The target is heme-binding protein 2 from Schistosomatidae.

Target sequence: MCSPLYDVLESYESGKVKKGSVRVSKWMGYRNESMTFDEIMEQVEVAFAEKFGSKDCNKYPTVVEIRPSGGPACESLFTVLRHVTDDQIGMKACDKSPHIFQSEWPNFSVYIKRFHLKSIKQDEFMDETKDFIEQLSEGNFNYMPEPYYWIIYDPSLMNGEDGNAEIWLKIE

Starting minibinder sequence: MSEEVRGFEMRYNKLKRKWRKLNLDAYLSDGKEREELKRQMAEVQEKADRELAEVQKTHPGVRPR

Here is the predicted structure of the unmutated complex.
């Protein structure tokens, strides 16, 4: 990806918390609320390979939108999104899958934590989300309790302290 | 927006943020620890429900945002 997803507006807590303005952008989404994190992450690869051919040139960044469910296991509901160009939307829009959709994001503001993701595991993201929420609460930041977002960048883009993953919380 | 509605929104969102933190802790736990965290979530939700019901006595159109 040639452009960042957001513009940094402010930095807080000695740079540990950033406020960003997410740019208007277009996405291909996959939503199946009956799937676990591991299941949806696997299925999105299959579904998007069918729509974009055997090679998914827009694999990164991958965005996961997370909402809580009312279920007894405190499970989450997942939507997976990948950035797309106009050519990809117009030529390969899904006609046969009820789980694939197109979306355009407006401009909106988020609090951002960037970190090093060791593996693409739900528990690691949940731990980091918990830490971020505690940090924001301690700093008296007003964030929306849901949804929140996990962003997965190309693992080959390791920039030392920059990290390869982010958590976003919408600003209240 | 009235001061009463603004006060409600601040208190309600604070409760929902606490609920979300407990939800994350409960997800990351199991057994007796998870059941205790779920009990705490229910208590917080009850407080949030009471806040909403109270503000709706004077502002019946108010909904959580």
């Amino acid at each position: 990806m040639c452009s960042p997803l957001y513009d940094v507006l402010e930095s807080y807590e000695s740079g540990k918390v950033k406020k960003g303005s997410v740019r208007v952008s277009k996405w291909m989404g996959y939503r199946n609320e009956s799937m676990t994190f591991d299941e949806i992450m696997e299925q999105v690869e299959v579904a998007f390979a069918e729509k974009f051919g055997s090679k998914d040139c827009n694999k990164y960044p991958t965005v996961v939108e997370i909402r809580p469910s009312g279920g007894p296991a405190c499970e989450s509901l997942f939507t997976v999104l990948r950035h797309v160009t106009d050519d990809q939307i117009g030529m390969k829009a899904c006609d046969k899958s009820p789980h694939i959709f197109q979306s355009e994001w407006p401009n909106f503001s988020v609090y951002i934590k960037r970190f090093h993701l060791k593996s693409i595991k739900q528990d690691e993201f949940m731990d980091e989300t918990k830490d971020f929420i505690e940090q924001l609460s301690e700093g008296n930041f007003n964030y929306m309790p849901e949804p929140y977002y996990w962003i997965i960048y190309d693992p080959s883009l390791m920039n030392g302290e920059d990290g390869n993953a982010e958590i976003w919380l919408k600003i209240e | 927006m009235s001061e009463e509605v603004r006060g409600f929104e601040m208190r309600y969102n604070k409760l929902k943020r606490k609920w979300r933190k407990l939800n994350l802790d409960a997800y990351l736990s199991d057994g007796k620890e998870r059941e205790e965290l779920k009990r705490q979530m229910a208590e917080v939700q009850e407080k949030a429900d009471r806040e909403l019901a109270e503000v709706q006595k004077t502002h019946p159109g108010v909904r959580p945002r």

Every structure and binding outcome described here is computed, not measured.

## Candidate 1: R34Y

Arg34, on the binder's second helix, only grazes the target's Ala73. Where R34Y is made, predicted affinity falls steeply from that of the starting design, which remains the parent sequence. The candidate cannot be placed reliably on the target, and the arginine's faint contact does not explain so large a loss.

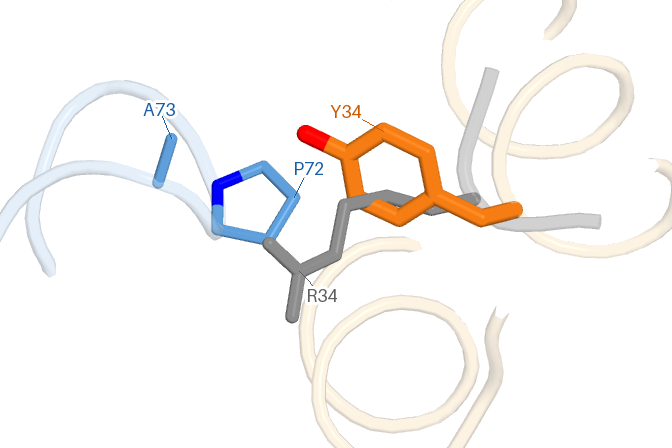
R34Y near the target's Pro72 and Ala73, with the old side chain in gray, the new one in orange and target residues in blue. The close-ups each come from a single predicted structure, whose polar contacts are dashed; the discussion ignores those that don't recur across predictions.

## Candidate 2: R17V

Arg17, on the binder's first helix, lies against the target's Tyr143, hydrogen-bonds to its backbone and forms a salt bridge with the target's Glu172. The modelled consequence of R17V is that binding worsens. No dependable bound structure emerges. A short, nonpolar valine side chain can neither donate a hydrogen bond nor pair with an acid, which probably accounts for the decline.

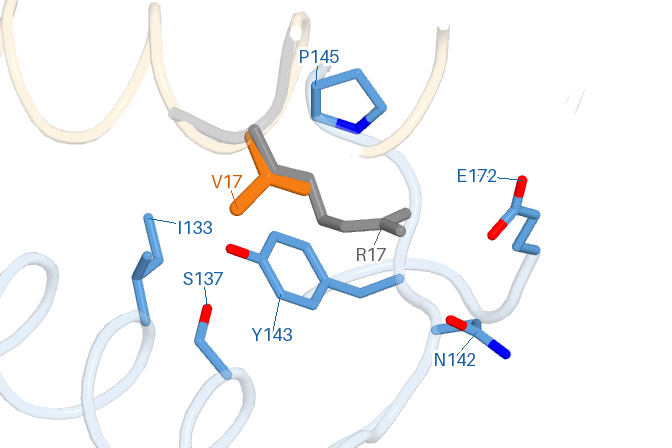
R17V laid onto the parent's pose, near the target's Tyr143, Pro145 and Glu172.

## Candidate 3: L24V

L24V shortens a leucine on the binder's first helix that rests against Thr129 and Lys130 of a target helix. This candidate shows greatly reduced predicted binding compared with the parent sequence. Its position on the target is uncertain. Valine is still hydrophobic, so the likely problem is reach: with one carbon fewer, it may fall short of the opposing helix.

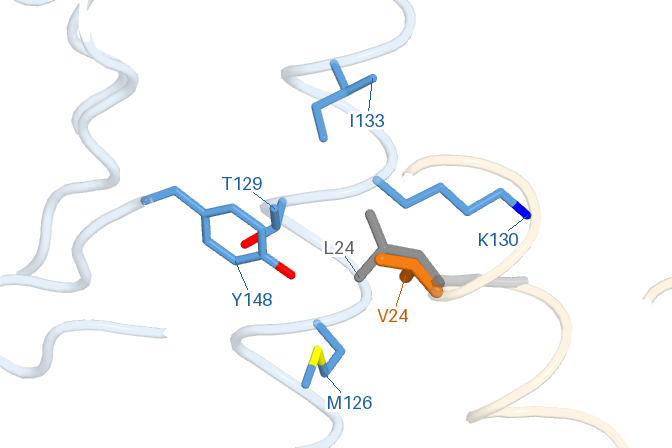
L24V overlaid on the parent's pose, facing the target's Met126, Thr129 and Lys130.

## Candidate 4: R17I

R17I puts a branched hydrocarbon where the binder's arginine engages the target's Tyr143 and Glu172. Placed in the parent sequence, it shifts computed binding sharply for the worse. There is no trustworthy pose to inspect, but isoleucine lacks charge and side-chain hydrogen bonding just as valine does, and its extra bulk apparently offers no compensation.

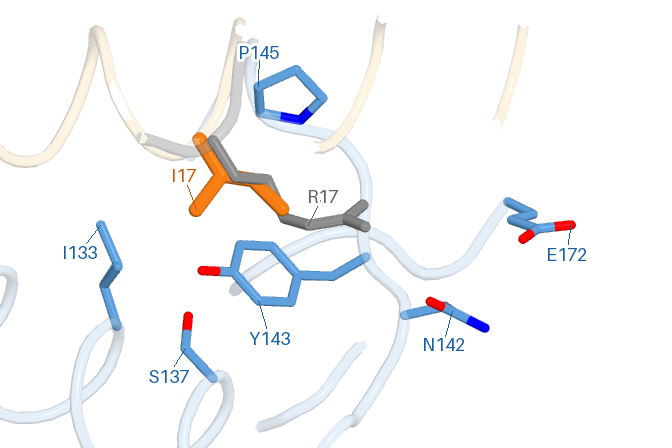
R17I among the target's Asn142, Tyr143, Pro145 and Glu172.

## Candidate 5: L24I

L24I keeps the size of the binder side chain that meets the target's Thr129 and Lys130, but moves its branch closer to the backbone. With this edit, predicted binding comes out stronger than for the parent sequence.

Ile24 retains the leucine's contacts and also touches the target's Met126. Because the two residues are isomers, the gain probably comes from a shape that fits the target helix more closely. L24I is carried forward into the parent sequence.

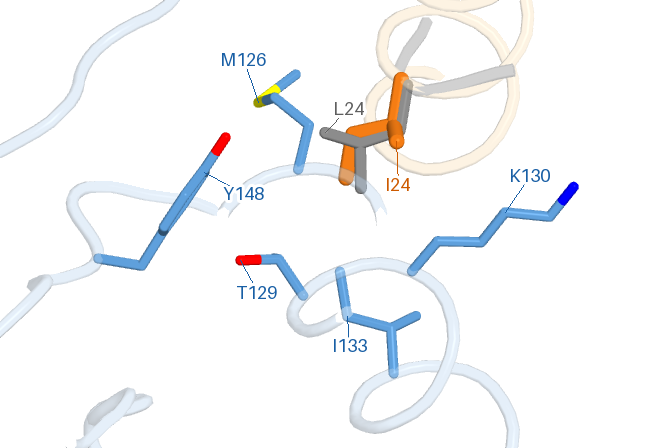
L24I against the target's Met126, Thr129 and Lys130.

## Candidate 6: R65Q

The binder ends in a loop at Arg65, close to the similarly charged Arg67 of the target, and R65Q makes this binder side chain neutral. By prediction, the candidate may well bind about as tightly as the parent sequence.

Gln65 settles against the target's Met144. Elsewhere, binder Trp19 gains contact with target Gly70, and binder Arg20 trades a hydrogen bond to the target's Pro145 backbone for one to Tyr148. The repulsion may have been minor, or these changes may cancel. The edit is not kept.

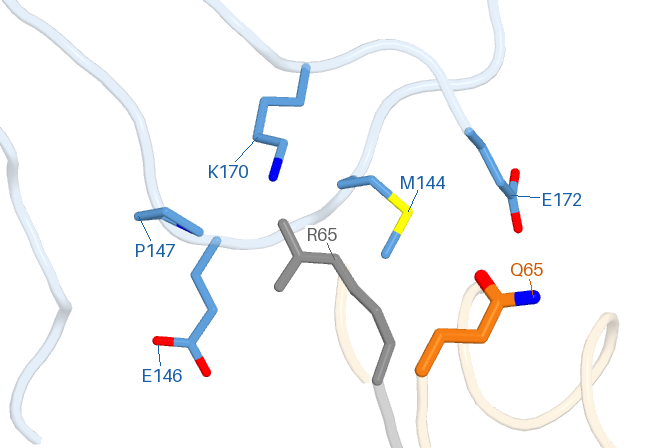
R65Q near the target's Met144, Glu146 and Lys170.

## Candidate 7: R17V

R17V is now made in the binder carrying Ile24, where Arg17 touches the target's Tyr143 and Pro145, bonds to the Tyr143 backbone and pairs with Glu172. With valine in its place, the binder's expected affinity drops.

Val17 still touches Tyr143, but the polar interactions and the Pro145 contact are gone. Binder Asn13 also loses its hydrogen bond to Glu172, suggesting that the arginine helps hold that acid in position. A new contact between binder Trp19 and target Gly70 seems too little to make up the difference.

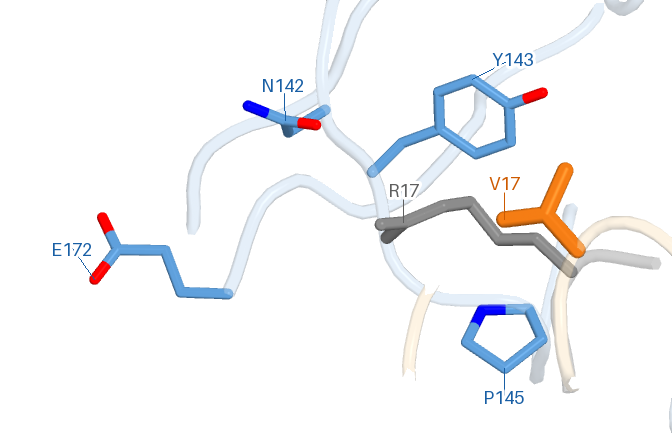
R17V beside the target's Asn142, Tyr143, Pro145 and Glu172.

## Candidate 8: L28H

Leu28, on the binder's first helix, lightly brushes the target's Asp123, Met126, Asp127 and Lys130. The computed effect of L28H is that binding weakens, so leucine stays.

His28 leans on Met126 and hydrogen-bonds to Asp127, so the contacts alone do not explain the loss. One possibility is that the new bond fails to repay the cost of drawing polar groups out of water.

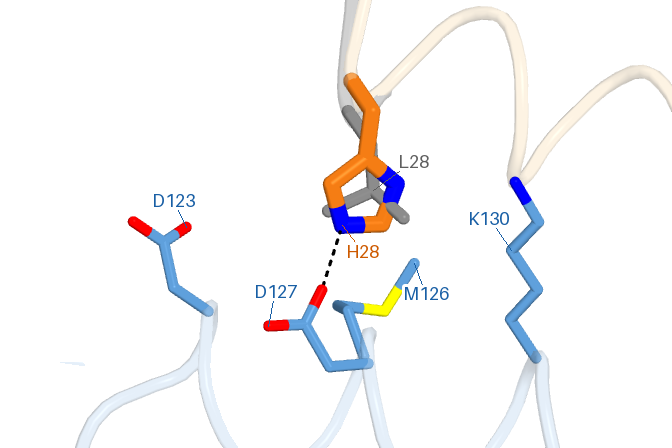
L28H facing the target's Asp123, Met126, Asp127 and Lys130.

## Candidate 9: R17Y

R17Y sets an aromatic ring with a hydroxyl where the binder's arginine meets the target's Tyr143, Pro145 and Glu172. The candidate shows much poorer modelled binding than the parent sequence, and it finds no convincing placement. Tyrosine can donate a hydrogen bond but has no positive charge to offer Glu172, a likely part of the loss.

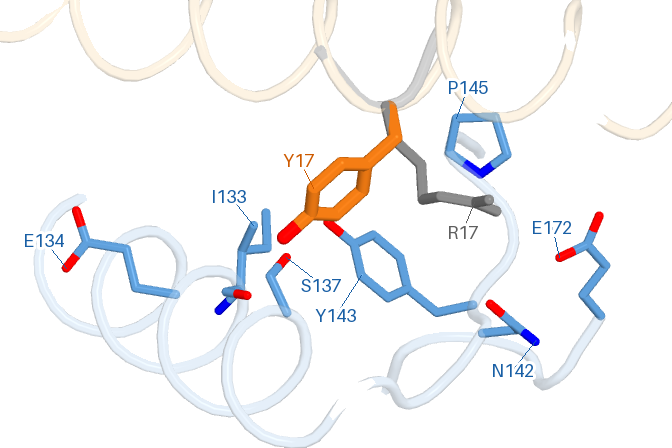
R17Y superimposed on the parent's pose, near the target's Ser137, Tyr143, Pro145 and Glu172.

## Candidate 10: I24M

The binder's Ile24 sits against the target's Met126, Thr129 and Lys130. I24M, when introduced into the parent sequence, moves predicted binding far downward. The bound arrangement is unresolved. Methionine is longer, unbranched and more flexible, and together with the valine result this suggests a site suited to a branched side chain the size of leucine or isoleucine.

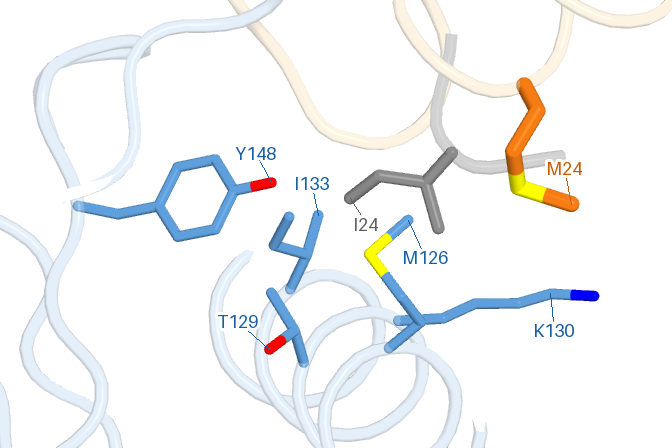
I24M beside the target's Met126, Thr129, Lys130 and Ile133.

## Candidate 11: K16R

Lys16, on the binder's first helix, rests on Pro145 in a target loop. With K16R, computed binding comes out stronger than for the parent sequence.

Arg16 keeps the proline contact and adds a salt bridge to the target's Glu146. The charge is unchanged, so the benefit probably lies in arginine's longer reach and broad guanidinium group, which pairs well with a carboxylate. K16R joins L24I in the parent sequence.

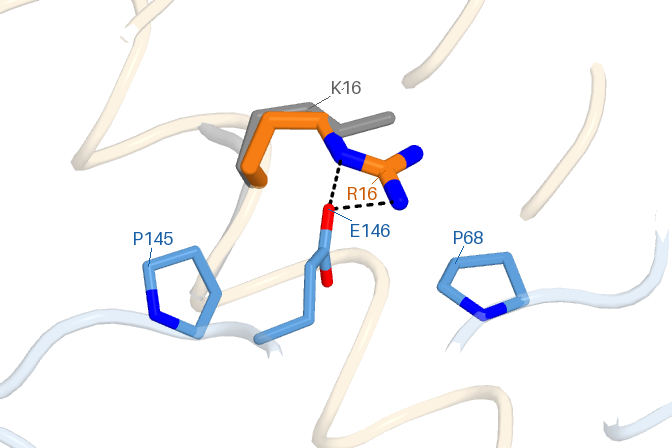
K16R with the target's Pro68, Pro145 and Glu146.

## Candidate 12: R16H

R16H exchanges the binder arginine that spans the target's Pro145 and Glu146 for a compact ring. On the prediction, this candidate may well bind far less tightly than the parent sequence. Its contacts cannot be read with confidence. Histidine is shorter and mostly uncharged at neutral pH, so it is unlikely to sustain the salt bridge.

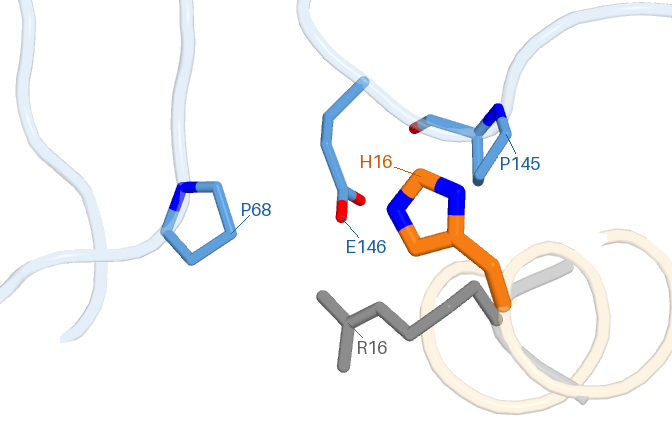
R16H laid onto the parent's pose, near the target's Pro68, Pro145 and Glu146.

## Candidate 13: R17W

R17W brings the largest aromatic side chain to binder position 17, where arginine contacts the target's Tyr143, Pro145 and Glu172. Where this edit is made, predicted affinity plunges.

Trp17 spreads across the target's Ile133, Tyr143, Met144, Pro145 and Leu169, and even preserves the hydrogen bond to the Tyr143 backbone. However, Glu172 loses its salt bridge and its hydrogen bond from binder Asn13. Broader packing apparently cannot replace the polar network around this acid.

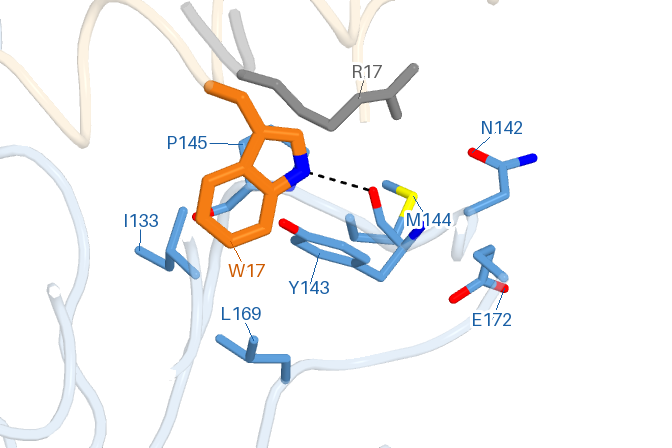
R17W amid the target's Ile133, Tyr143, Met144, Pro145, Leu169 and Glu172.

## Candidate 14: R16L

R16L puts a nonpolar side chain in place of the binder arginine that touches the target's Pro145 and pairs with Glu146. The predicted consequence is that binding worsens greatly. Leu16 maintains the proline contact but makes no salt bridge, which suggests that touching Pro145 is not enough and that much of this position's value lies in its charge.

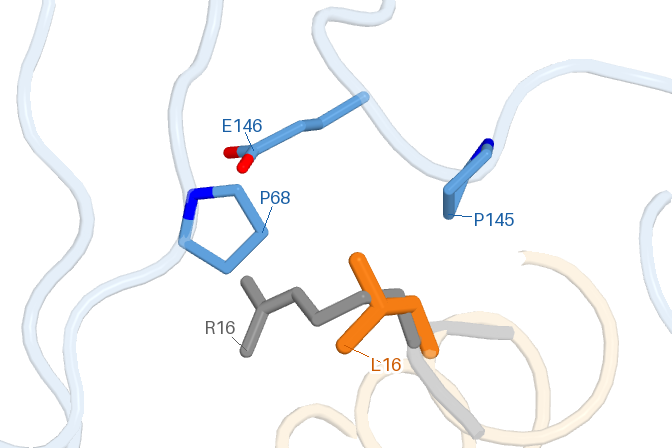
R16L next to the target's Pro68, Pro145 and Glu146.

## Candidate 15: R16Q

R16Q presents a polar but neutral amide where the binder's arginine meets the target's Pro145 and Glu146. This candidate shows severely reduced computed binding relative to the parent sequence. Gln16 still lies on Pro145, but the salt bridge disappears and the binder shifts on the target. Polarity without positive charge seems insufficient, and Arg16 stays.

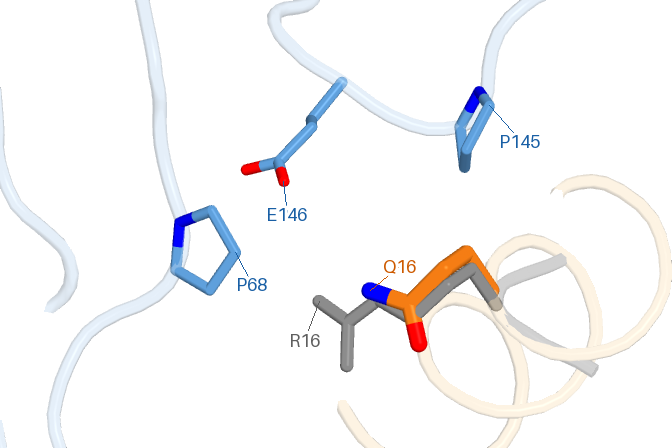
R16Q alongside the target's Pro68, Pro145 and Glu146.

## Candidate 16: N13S

Asn13, on the binder's first helix, lies against the target's Glu172 and hydrogen-bonds to it. N13S, placed in the parent sequence, causes a large unfavorable shift in modelled binding. No reliable complex is predicted. Serine can also donate a hydrogen bond, but it may be too short to reach Glu172 from this point on the helix.

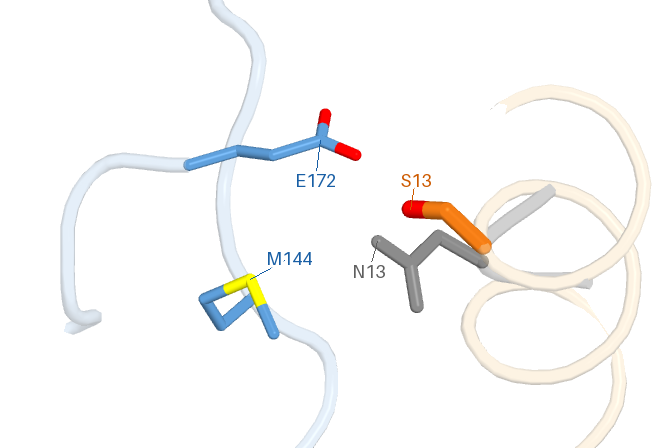
N13S overlaid on the parent's pose, beside the target's Met144 and Glu172.

## Candidate 17: R20V

Arg20, on the binder's first helix, hydrogen-bonds to the target's Pro145 backbone, forms a salt bridge with Glu146 and leans on Tyr148. With R20V, predicted binding comes out stronger than for the parent sequence.

Val20 nestles against Pro145 and Glu146. Binder Asn13 gains a hydrogen bond to the target's Tyr143 backbone and binder Trp19 reaches the target's Ser69 and Gly70, although binder Arg16 no longer rests on Pro145. The smaller side chain may let its neighbors settle closer, while Arg16 still supplies Glu146 with a charged partner. R20V enters the parent sequence.

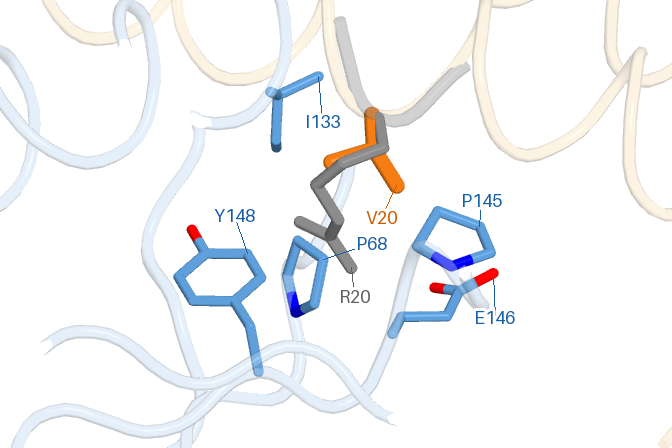
R20V among the target's Pro68, Pro145, Glu146 and Tyr148.

## Candidate 18: R17F

R17F substitutes a plain aromatic ring for the binder arginine that engages the target's Tyr143, Pro145 and Glu172. As modelled, this candidate may well bind much less tightly than the parent sequence, and it is set aside.

Phe17 contacts the target's Tyr143, Met144 and Pro145, but forms neither the backbone hydrogen bond nor the salt bridge. Binder Asn13 loses its bond to Glu172, and binder Val20 loses touch with target Glu146. As with tryptophan, the likely cost is the disrupted network around Glu172.

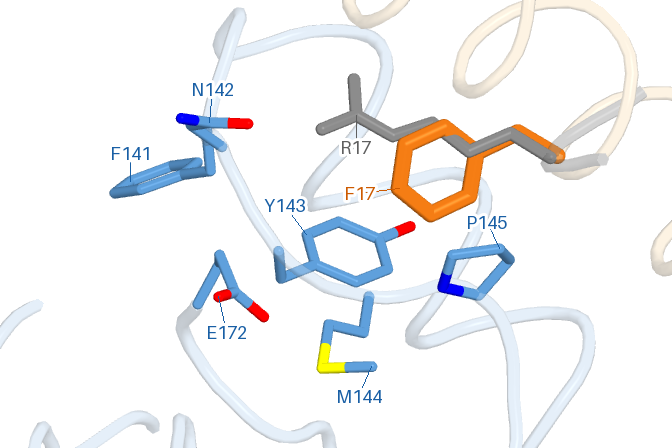
R17F near the target's Tyr143, Met144, Pro145 and Glu172.

## What this target wants from a binder

The best design is candidate 17, which combines K16R, R20V and L24I. It is predicted to bind far better than the starting design, with a confidently modelled interface.

Final sequence: MSEEVRGFEMRYNKLRRKWVKLNIDAYLSDGKEREELKRQMAEVQEKADRELAEVQKTHPGVRPR

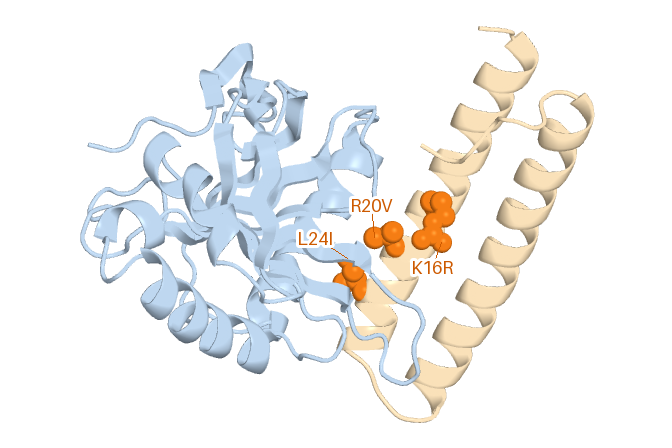
The whole final complex, with the target in pale blue, the binder in pale orange and the side chains changed by K16R, R20V and L24I as orange spheres.

The predictions favor an interface carried mainly by the binder's first helix. Its polar section calls for asparagine at 13 and arginine at 17, both engaging the target's Glu172 and Tyr143 backbone, and for arginine at 16 to pair with the target's Glu146. Further along, the preference turns hydrophobic: a small valine at 20 against the target's Pro145 and Glu146, isoleucine at 24 against Met126, Thr129 and Lys130, and leucine over histidine at 28.

Other modelled contacts are untested by any edit. Binder Trp19 covers the target loop from Pro68 to Gly70, binder Asp25 pairs with target Lys130, and binder Tyr27 hydrogen-bonds to the target's Gln122 and Asp123. From the second helix, binder Lys38 reaches the target's Pro72 and Cys74.

The predictions argue against uncharged residues at binder positions 16 and 17, even aromatic ones at 17 that pack more widely. They also disfavor serine at 13, valine or methionine at 24 and, for unclear reasons, tyrosine at 34. Overall, they favor keeping a positive partner for each of the target's Glu146 and Glu172, with closely fitted hydrophobic side chains further along the helix.